# Antibody Fv variants against a lipoyl-binding domain-containing protein

The target was a lipoyl-binding domain-containing protein from Actinomycetota.

Target sequence: MEEVFVPAVGMAMDNVVLLEWLKNPGDQVNAGDVIAIIETDKTTMDLTCETSGTLGAHRYAINSEVPAGQTIAVVLAPGESE

Starting Fv, with heavy (HC) and light (LC) chains each numbered sequentially: VH: QVQLQESGPGLVKPSETLSLTCTVSGFSIRRALWHWVRQAPGKGLEWLGVINSEGETVYNTPFTSRLTISVDTSKNQFSLKLSSVTAADTAVYYCARMRHRPLDHWGQGTLVTVSS VL: EIVLTQSPDFQSVTPKEKVTITCRASQSVSDYLHWYQQKPDQSPKLLIKHASTLASGIPSRFSGSGSGTDFTLTINSLEAEDAATYYCQQSEDEILTFGQGTKLEIK

A model of the two together, with the target as the first chain:
């Protein structure tokens, strides 16, 4: 499985804000698809997946704070479960 | 299992540039902050600097004019260059991972000797 | 610059005894104070994070306490393999600093 995560931006591993989910649990996704949009202290940023598969659960709600480096969702290969 | 491994020349001549690379395996370099720390023989730990996934750096004050830390996310590596070295720069150099404040994983260290 | 001062610099200790090492910060670091163990010819290893939380795989004989400026590392029944140098380190500031180290030897 692939982990979709918040990159380590900034110098203190500060939280970001999850602004929007563009794919939902159970959706089929393709490599390069934007899964979510986050807000850092400087800008907004697209979070993409690198593999194709089925999107797993949303681990964070819209408008919640997410620690930098944390996984927000996974992309499952056929037959995989979380 | 995250692993960090330092590599580079063990002997550097005075006035030249010390250059080291840390190779990270088992963990994406984009998911943490990456540090260099050194230890002169018989001495304590000295923090050198840090780099994030966007290439932004903070250096310890004595090193701001001589130190460059860089990251290559495609190779899952980050590097140190220290210019104009003297015998005082002889030390074991460690790379380390920072997640959520502590340095939770360290490389084995590599001794760099500055000598003619 | 936040200066960390450890005490003592050196201690020779009998196995099974309780060992206490202190770390004092020149200004508050909240709980962003971490402890490392370095055995001879090895790299440092994280022992305690955030003043009091054991790192993964660390024996329960190790504990940490404190906040602000005064911190303590305790080894509650010294084992022979605990002979090492111990460092505190703060991460409250973006420029990290280490204490000078405390060397423990076995009698």
């Amino acid at each position: 499985m692939e982990e979709v995560f918040v990159p380590a931006v900034g110098m203190a591993m500060d939280n970001v804000v999850l602004l929007e989910w563009l794919k939902n649990p159970g959706d089929q996704v393709n490599a390069g698809d934007v899964i979510a949009i986050i807000e850092t202290d400087k800008t907004t940023m697209d979070l993409t997946c690198e593999t194709s598969g089925t999107l797993g659960a949303h681990r964070y709600a819209i408008n919640s704070e997410v620690p930098a480096g944390q996984t927000i969702a996974v992309v499952l290969a056929p037959g995989e479960s979380e | 299992q995250v692993q960090l491994q330092e590599s580079g020349p063990g002997l550097v001549k005075p006035s030249e540039t010390l250059s080291l690379t840390c190779t990270v395996s088992g963990f994406s370099i984009r998911r943490a902050l990456w540090h260099w720390v050194r230890q002169a023989p018989g001495k304590g730990l000295e923090w050198l600097g840090v780099i994030n996934s966007e290439g932004e750096t903070v250096y310890n004050t004595p090193f701001t004019s001589r130190l460059t830390i860089s990251v290559d996310t495609s190779k899952n590596q980050f590097s140190l260059k220290l210019s104009s070295v003297t015998a005082a720069d002889t030390a074991v150099y460690y790379c380390a991972r920072m997640r959520h404040r502590p340095l939770d994983h360290w490389g084995q260290g590599t001794l760099v000797t500055v000598s003619s | 610059e936040i200066v960390l001062t450890q005490s003592p610099d050196f201690q020779s200790v009998t196995p099974k005894e309780k060992v206490t090492i202190t770390c004092r910060a020149s200004q508050s670091v909240s709980d962003y104070l971490h402890w490392y163990q370095q055995k001879p010819d090895q790299s440092p290893k994280l022992l305690i994070k955030h003043a009091s939380t054991l790192a993964s795989g660390i024996p329960s004989r190790f504990s940490g306490s404190g906040s602000g400026t005064d911190f303590t590392l305790t080894i509650n029944s010294l084992e022979a393999e605990d002979a090492a140098t111990y460092y505190c380190q703060q991460s409250e500031d973006e420029i990290l600093t280490f204490g000078q180290g405390t060397k423990l030897e076995i009698k």

All structures and outcomes here came from model predictions, not from experiments.

## Trial 1: HC S53→Y and T57→P

In CDR-H2, HC S53 hydrogen-bonded to the backbone of target A8, and HC T57 grazed target M11. The predicted consequence of mutating both was weaker binding.

HC Y53 lay against target P7 and A8 without serine's hydrogen bonds, HC P57 made no stable contact, and HC R31 lost its bond to target G69. Either mutation could have unsettled these backbone interactions.

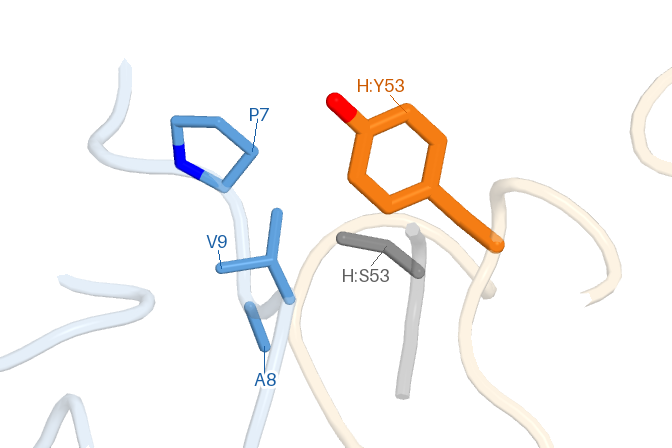
HC S53→Y near target P7, A8 and V9, with the old side chain gray, the new one orange and target residues blue. Dashes in these pictures mark polar contacts in a single prediction; the description keeps to bonds found in a majority of the models.

## Trial 2: HC R30→L and S53→D

HC R30, in CDR-H1, rested on target F5 and, like HC S53, bonded to the backbone of target A8. With these mutations, the Fv was predicted to bind far less readily than the parent.

No reliable pose emerged. Placing aspartate beside backbone carbonyls may have been costly, but its effect could not be separated from losing arginine.

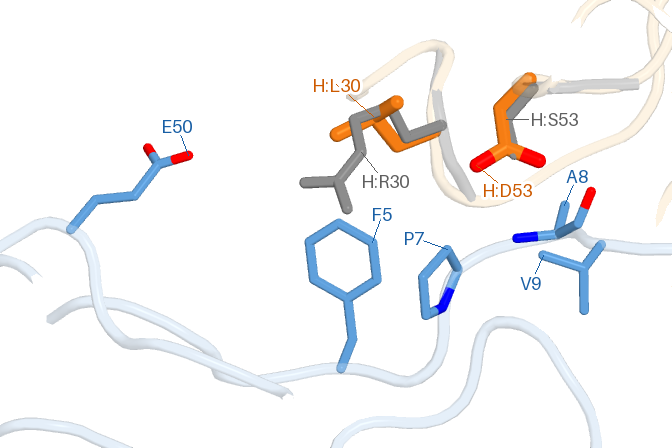
HC R30→L and S53→D overlaid on the parent's pose, near target F5, P7, A8, V9 and E50.

## Trial 3: HC E56→K and L103→F

HC E56, in CDR-H2, formed a salt bridge with target K42, while HC L103, in CDR-H3, had no regular target contact. Modelled binding after the two mutations was worse than the parent's.

The variant's placement was uncertain. Repulsion between the new lysine and target K42 was a plausible cause, though it was not tested alone.

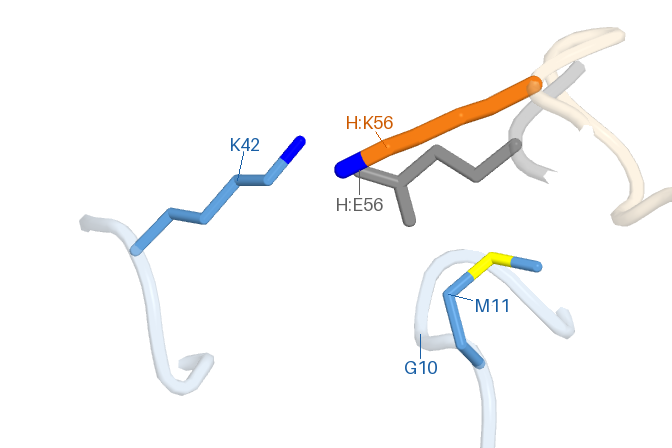
HC E56→K near target G10, M11 and K42.

## Trial 4: HC R31→N

HC R31, in CDR-H1, formed a salt bridge with target E3, lay against target F5, and hydrogen-bonded to target T71 and the G69 backbone. When assessed, the asparagine variant fell far short of the parent in predicted binding.

It had no dependable pose. Short, neutral asparagine probably could neither pair with the acid nor span arginine's other partners.

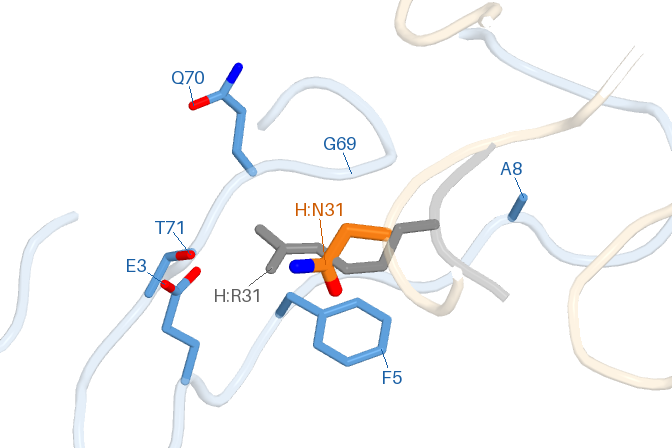
HC R31→N near target E3, F5, G69 and T71.

## Trial 5: HC S28→P

HC S28, in CDR-H1, only brushed target F5. Once proline replaced it, the Fv was expected to grip the target more tightly, and this variant became the parent.

HC P28 packed against target F5. Proline's nonpolar ring suits an aromatic neighbour, and its restricted backbone may also have steadied the loop.

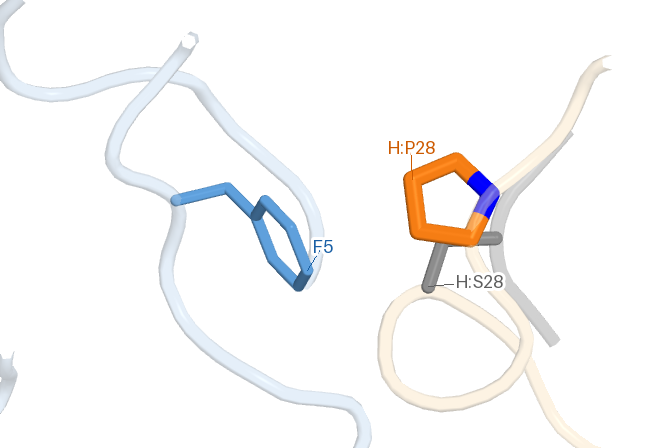
HC S28→P beside target F5.

## Trial 6: HC R31→L

In the new parent, HC R31 still engaged target E3, F5, G69 and T71. The computed effect of leucine here was a large loss of binding.

The complex could not be modelled with confidence. Leucine offers a hydrophobic surface but no charge or side-chain hydrogen bonds, suggesting that packing alone could not replace arginine.

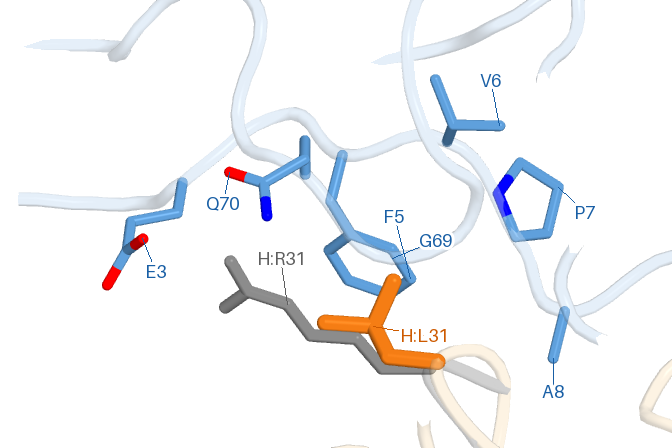
HC R31→L overlaid on the parent's pose, near target E3, F5, G69 and Q70.

## Trial 7: HC S53→L

HC S53 sat against target A8 and hydrogen-bonded to its backbone. Carrying leucine instead, the Fv was predicted to bind much less readily than the parent.

No clear binding arrangement was found. Leucine removed the hydroxyl, and its branched shape perhaps fitted too poorly to compensate.

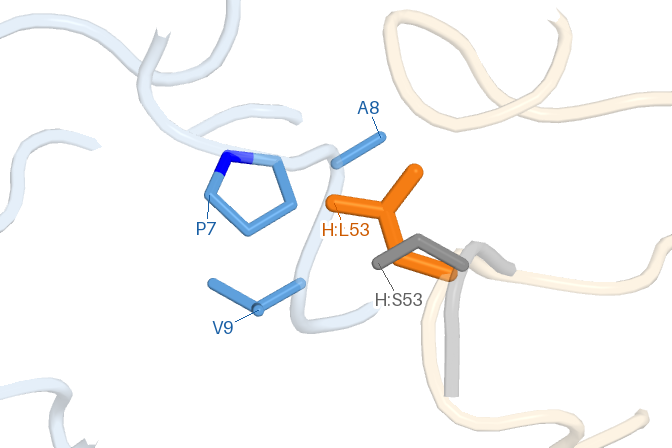
HC S53→L overlaid on the parent's pose, near target P7, A8 and V9.

## Trial 8: HC L33→V and E54→L

HC L33, in CDR-H1, touched target A8, M11 and M13, and HC E54, in CDR-H2, touched target V9. Predicted binding after both mutations was on par with that of the parent, which was kept.

HC V33 retained only target M13, while HC L54 still met target V9. HC V50 and H100 picked up target M11 and M13, respectively. HC R30 gained a salt bridge to target E50 as HC E56 lost its bridge to target K42. These gains and losses may have cancelled out.

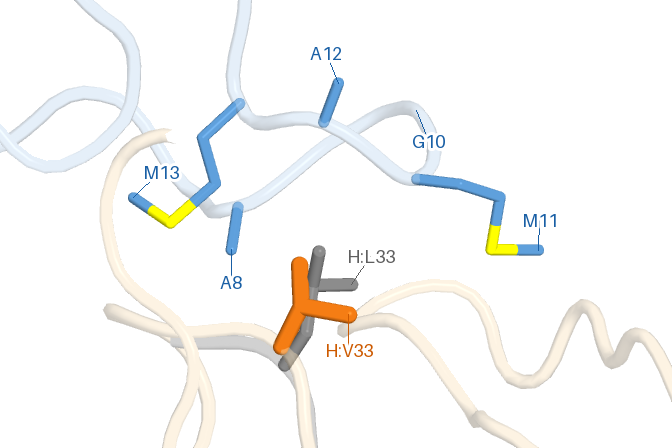
HC L33→V near target A8, M11 and M13.

## Trial 9: HC A32→W

HC A32, in CDR-H1, made glancing contact with target A8 and M13. On assessment, the tryptophan variant underperformed the parent in modelled binding.

HC W32 reached target M13 and G69, while HC R30 paired with target E50 and HC V50 met target M11. The added contacts did not explain the decline, although the bulky ring may have strained the loop.

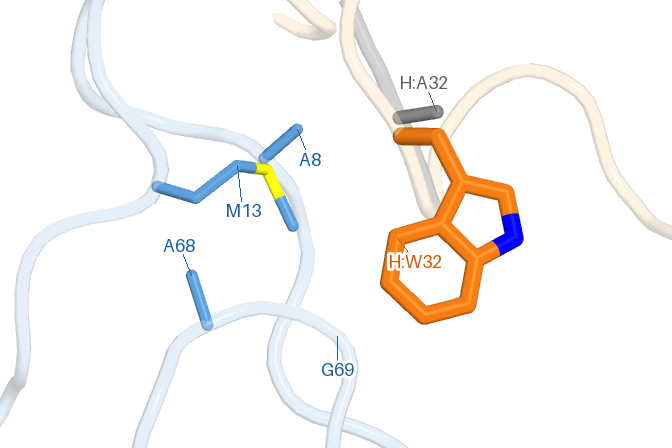
HC A32→W near target A8, M13, A68 and G69.

## Trial 10: HC S53→M

The parent's HC S53 held the backbone of target A8 through hydrogen bonds. Once methionine took its place, the expected grip was looser than the parent's.

HC M53 spread across target P7, A8 and V9 but gave up those bonds. Packing by a flexible chain apparently did not repay the loss.

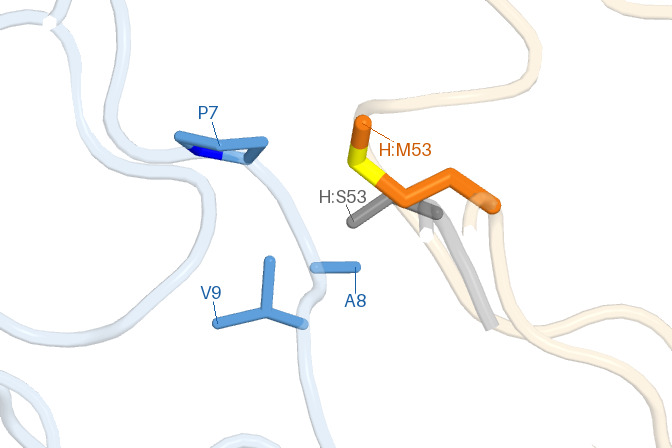
HC S53→M near target P7, A8 and V9.

## Trial 11: HC V58→E and L103→F

HC V58, in CDR-H2, leaned on target M11, whereas HC L103 had no consistent target partner. The predicted result of mutating both was that binding held, and the parent stayed.

HC E58 only skimmed target M11, and HC F103 gained no lasting contact. The valine contact therefore seemed dispensable. Tolerance of HC L103→F here also pointed tentatively to HC E56→K as the problem in trial 3.

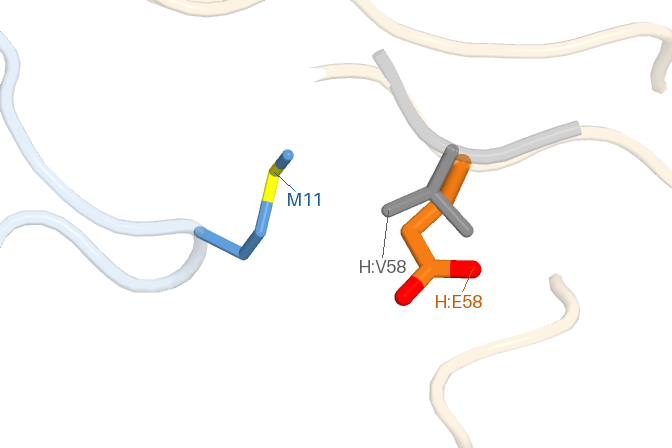
HC V58→E beside target M11.

## Trial 12: HC S53→F

This mutation put an aromatic ring where HC S53 had bonded to target A8. With phenylalanine, the Fv was predicted to bind more readily, and it became the parent.

HC F53 covered target P7, A8 and V9. HC N52 gained a hydrogen bond to the target A8 backbone and HC V50 met target M11, while HC E54 eased away from target V9. Since methionine had reached the same three residues, the flat, rigid ring probably fitted better. The similar tyrosine had fared worse, but it carried a hydroxyl and came with HC T57→P.

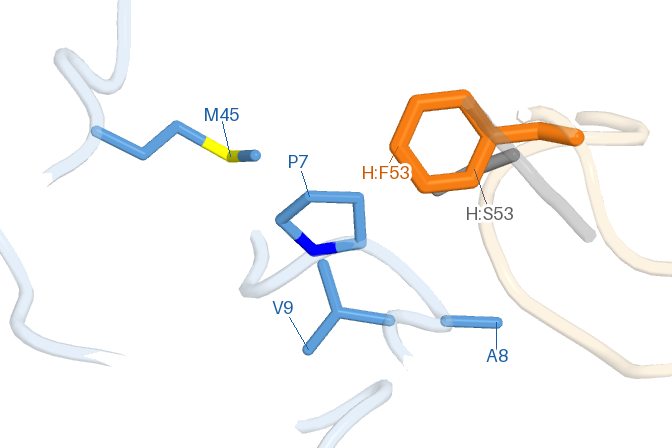
HC S53→F near target P7, A8, V9 and M45.

## Trial 13: HC R30→H and E56→D

HC R30 contacted target F5 and the A8 backbone, and HC E56 paired with target K42. Computed binding after these mutations was far worse than the parent's.

HC H30 kept both contacts, and HC H100 gained a hydrogen bond to target Q70. HC D56 lost the salt bridge, probably through its shorter reach, and merely grazed target M11. This trial alone could not apportion the damage.

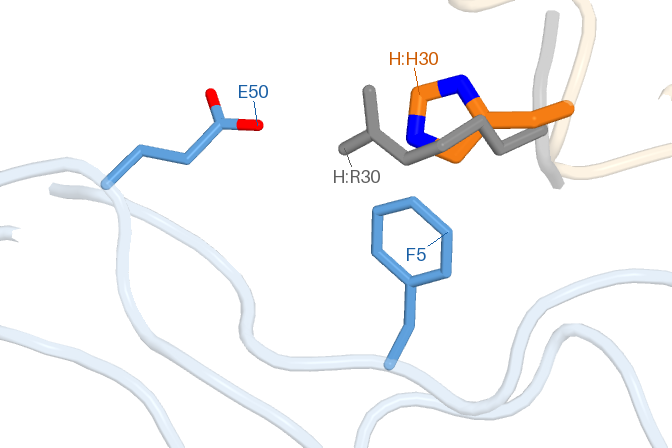
HC R30→H near target F5 and E50.

## Trial 14: HC L33→W and E54→D

HC L33 lay against target M11 and M13, while HC E54 lightly touched target V9, G10 and M45. When evaluated, the variant trailed the parent by a wide margin in predicted binding.

Its pose was unresolved. Tryptophan may have been too large to sit beside the two methionines, though the aspartate could also have contributed.

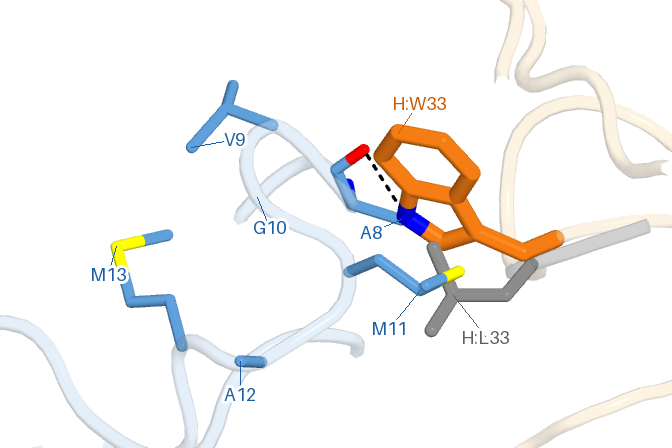
HC L33→W beside the target loop from A8 to M13.

## Trial 15: HC R31→E

HC R31 maintained its salt bridge to target E3 and its contacts with target F5, G69 and T71. Once its charge was reversed, the Fv was expected to grip far more loosely than the parent.

No trustworthy pose remained. Glutamate would likely repel target E3, but neutral replacements had also done badly, so losing arginine's network was probably enough.

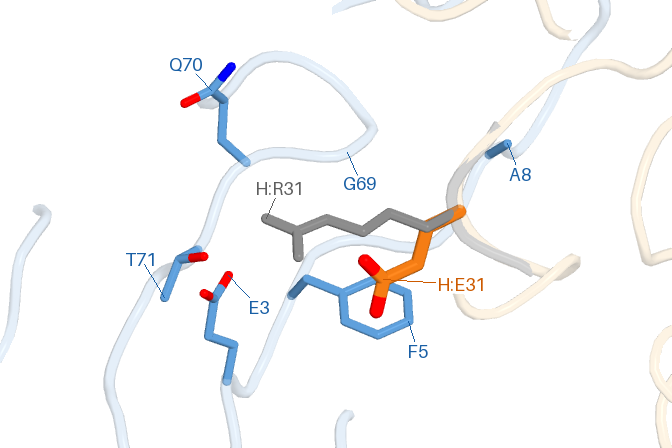
HC R31→E overlaid on the parent's pose, near target E3, F5, G69 and T71.

## Trial 16: HC R30→H

HC R30, which rested on target F5 and shared a backbone hydrogen bond with target A8, was now mutated alone. The modelled consequence was a steep drop in binding.

HC H30 preserved both contacts, but HC N52 lost its bond to target A8. That hardly explained so large a drop, and losing positive charge near target E50 may have mattered too. This mutation could by itself account for trial 13.

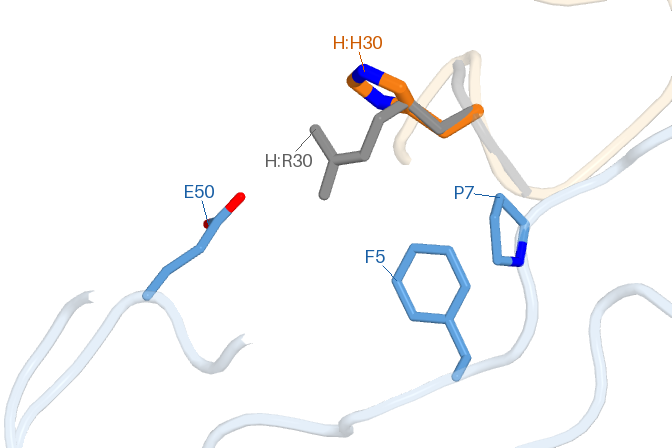
HC R30→H near target F5, P7 and E50.

## Trial 17: HC R99→Y and LC S30→D

HC R99, in CDR-H3, just reached target M13, and LC S30, in CDR-L1, had no persistent target contact. Bearing both mutations, the Fv was predicted to bind more readily than the parent, and both were carried forward.

HC Y99 packed against target M13 and G69 and hydrogen-bonded to the latter's backbone. HC H100 gained contact with target M13 and a bond to the target A68 backbone, while HC N52 lost its bond to target A8. LC D30 stayed off the interface, making tyrosine the likelier contributor, though neither mutation was isolated.

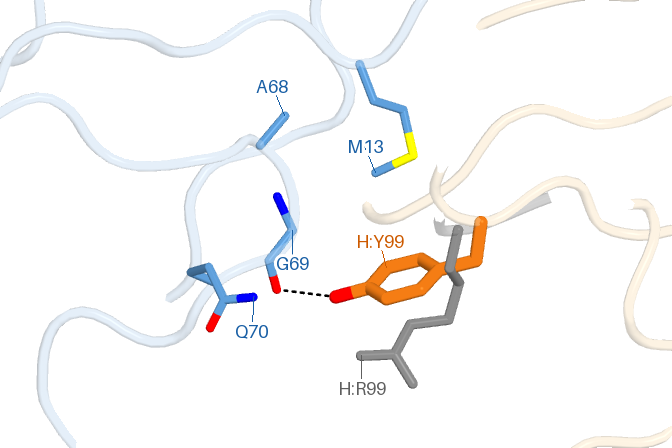
HC R99→Y near target M13, A68, G69 and Q70.

## Final design

The best design came from trial 17 and carried HC S28→P, S53→F and R99→Y with LC S30→D. Its predicted binding was far better than that of the starting Fv, and its interface was modelled with confidence.

Final sequence: VH: QVQLQESGPGLVKPSETLSLTCTVSGFPIRRALWHWVRQAPGKGLEWLGVINFEGETVYNTPFTSRLTISVDTSKNQFSLKLSSVTAADTAVYYCARMYHRPLDHWGQGTLVTVSS VL: EIVLTQSPDFQSVTPKEKVTITCRASQSVDDYLHWYQQKPDQSPKLLIKHASTLASGIPSRFSGSGSGTDFTLTINSLEAEDAATYYCQQSEDEILTFGQGTKLEIK

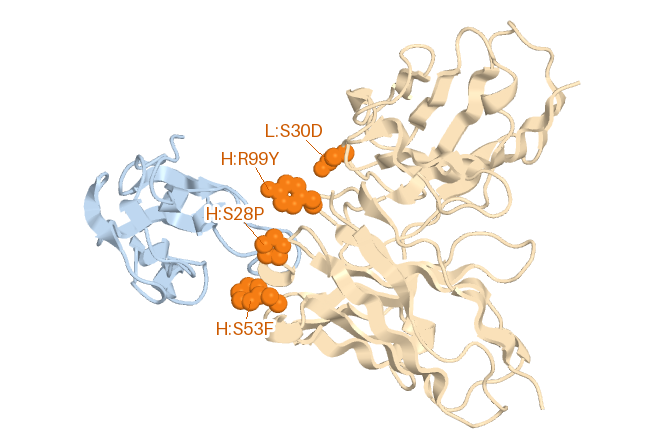
The final complex, with the target pale blue, the Fv pale orange and side chains that differ from the start as orange spheres.

## What the predictions favored

The heavy chain carried the interface. The predictions favored arginine at HC 31, where it joined target E3, F5, G69 and T71, and at HC 30, beside target F5. They also favored rings at particular sites: proline at HC 28 against target F5, phenylalanine at HC 53 across target P7 to V9 and, less certainly, tyrosine at HC 99 against target M13 and G69.

Supporting contacts came from a modest aliphatic residue at HC 33 by the target methionines, backbone hydrogen bonds to the target from HC N52 and H100, and HC E56 facing target K42. HC 54, 58 and 103 tolerated some change.

The predictions argued against replacing either arginine, against leucine or methionine at HC 53, and against tryptophan at HC 32. Paired mutations also cast doubt on tryptophan at HC 33 and lysine at HC 56. Extra contacts alone did not ensure better predicted binding, and side-chain shape appeared to matter as much.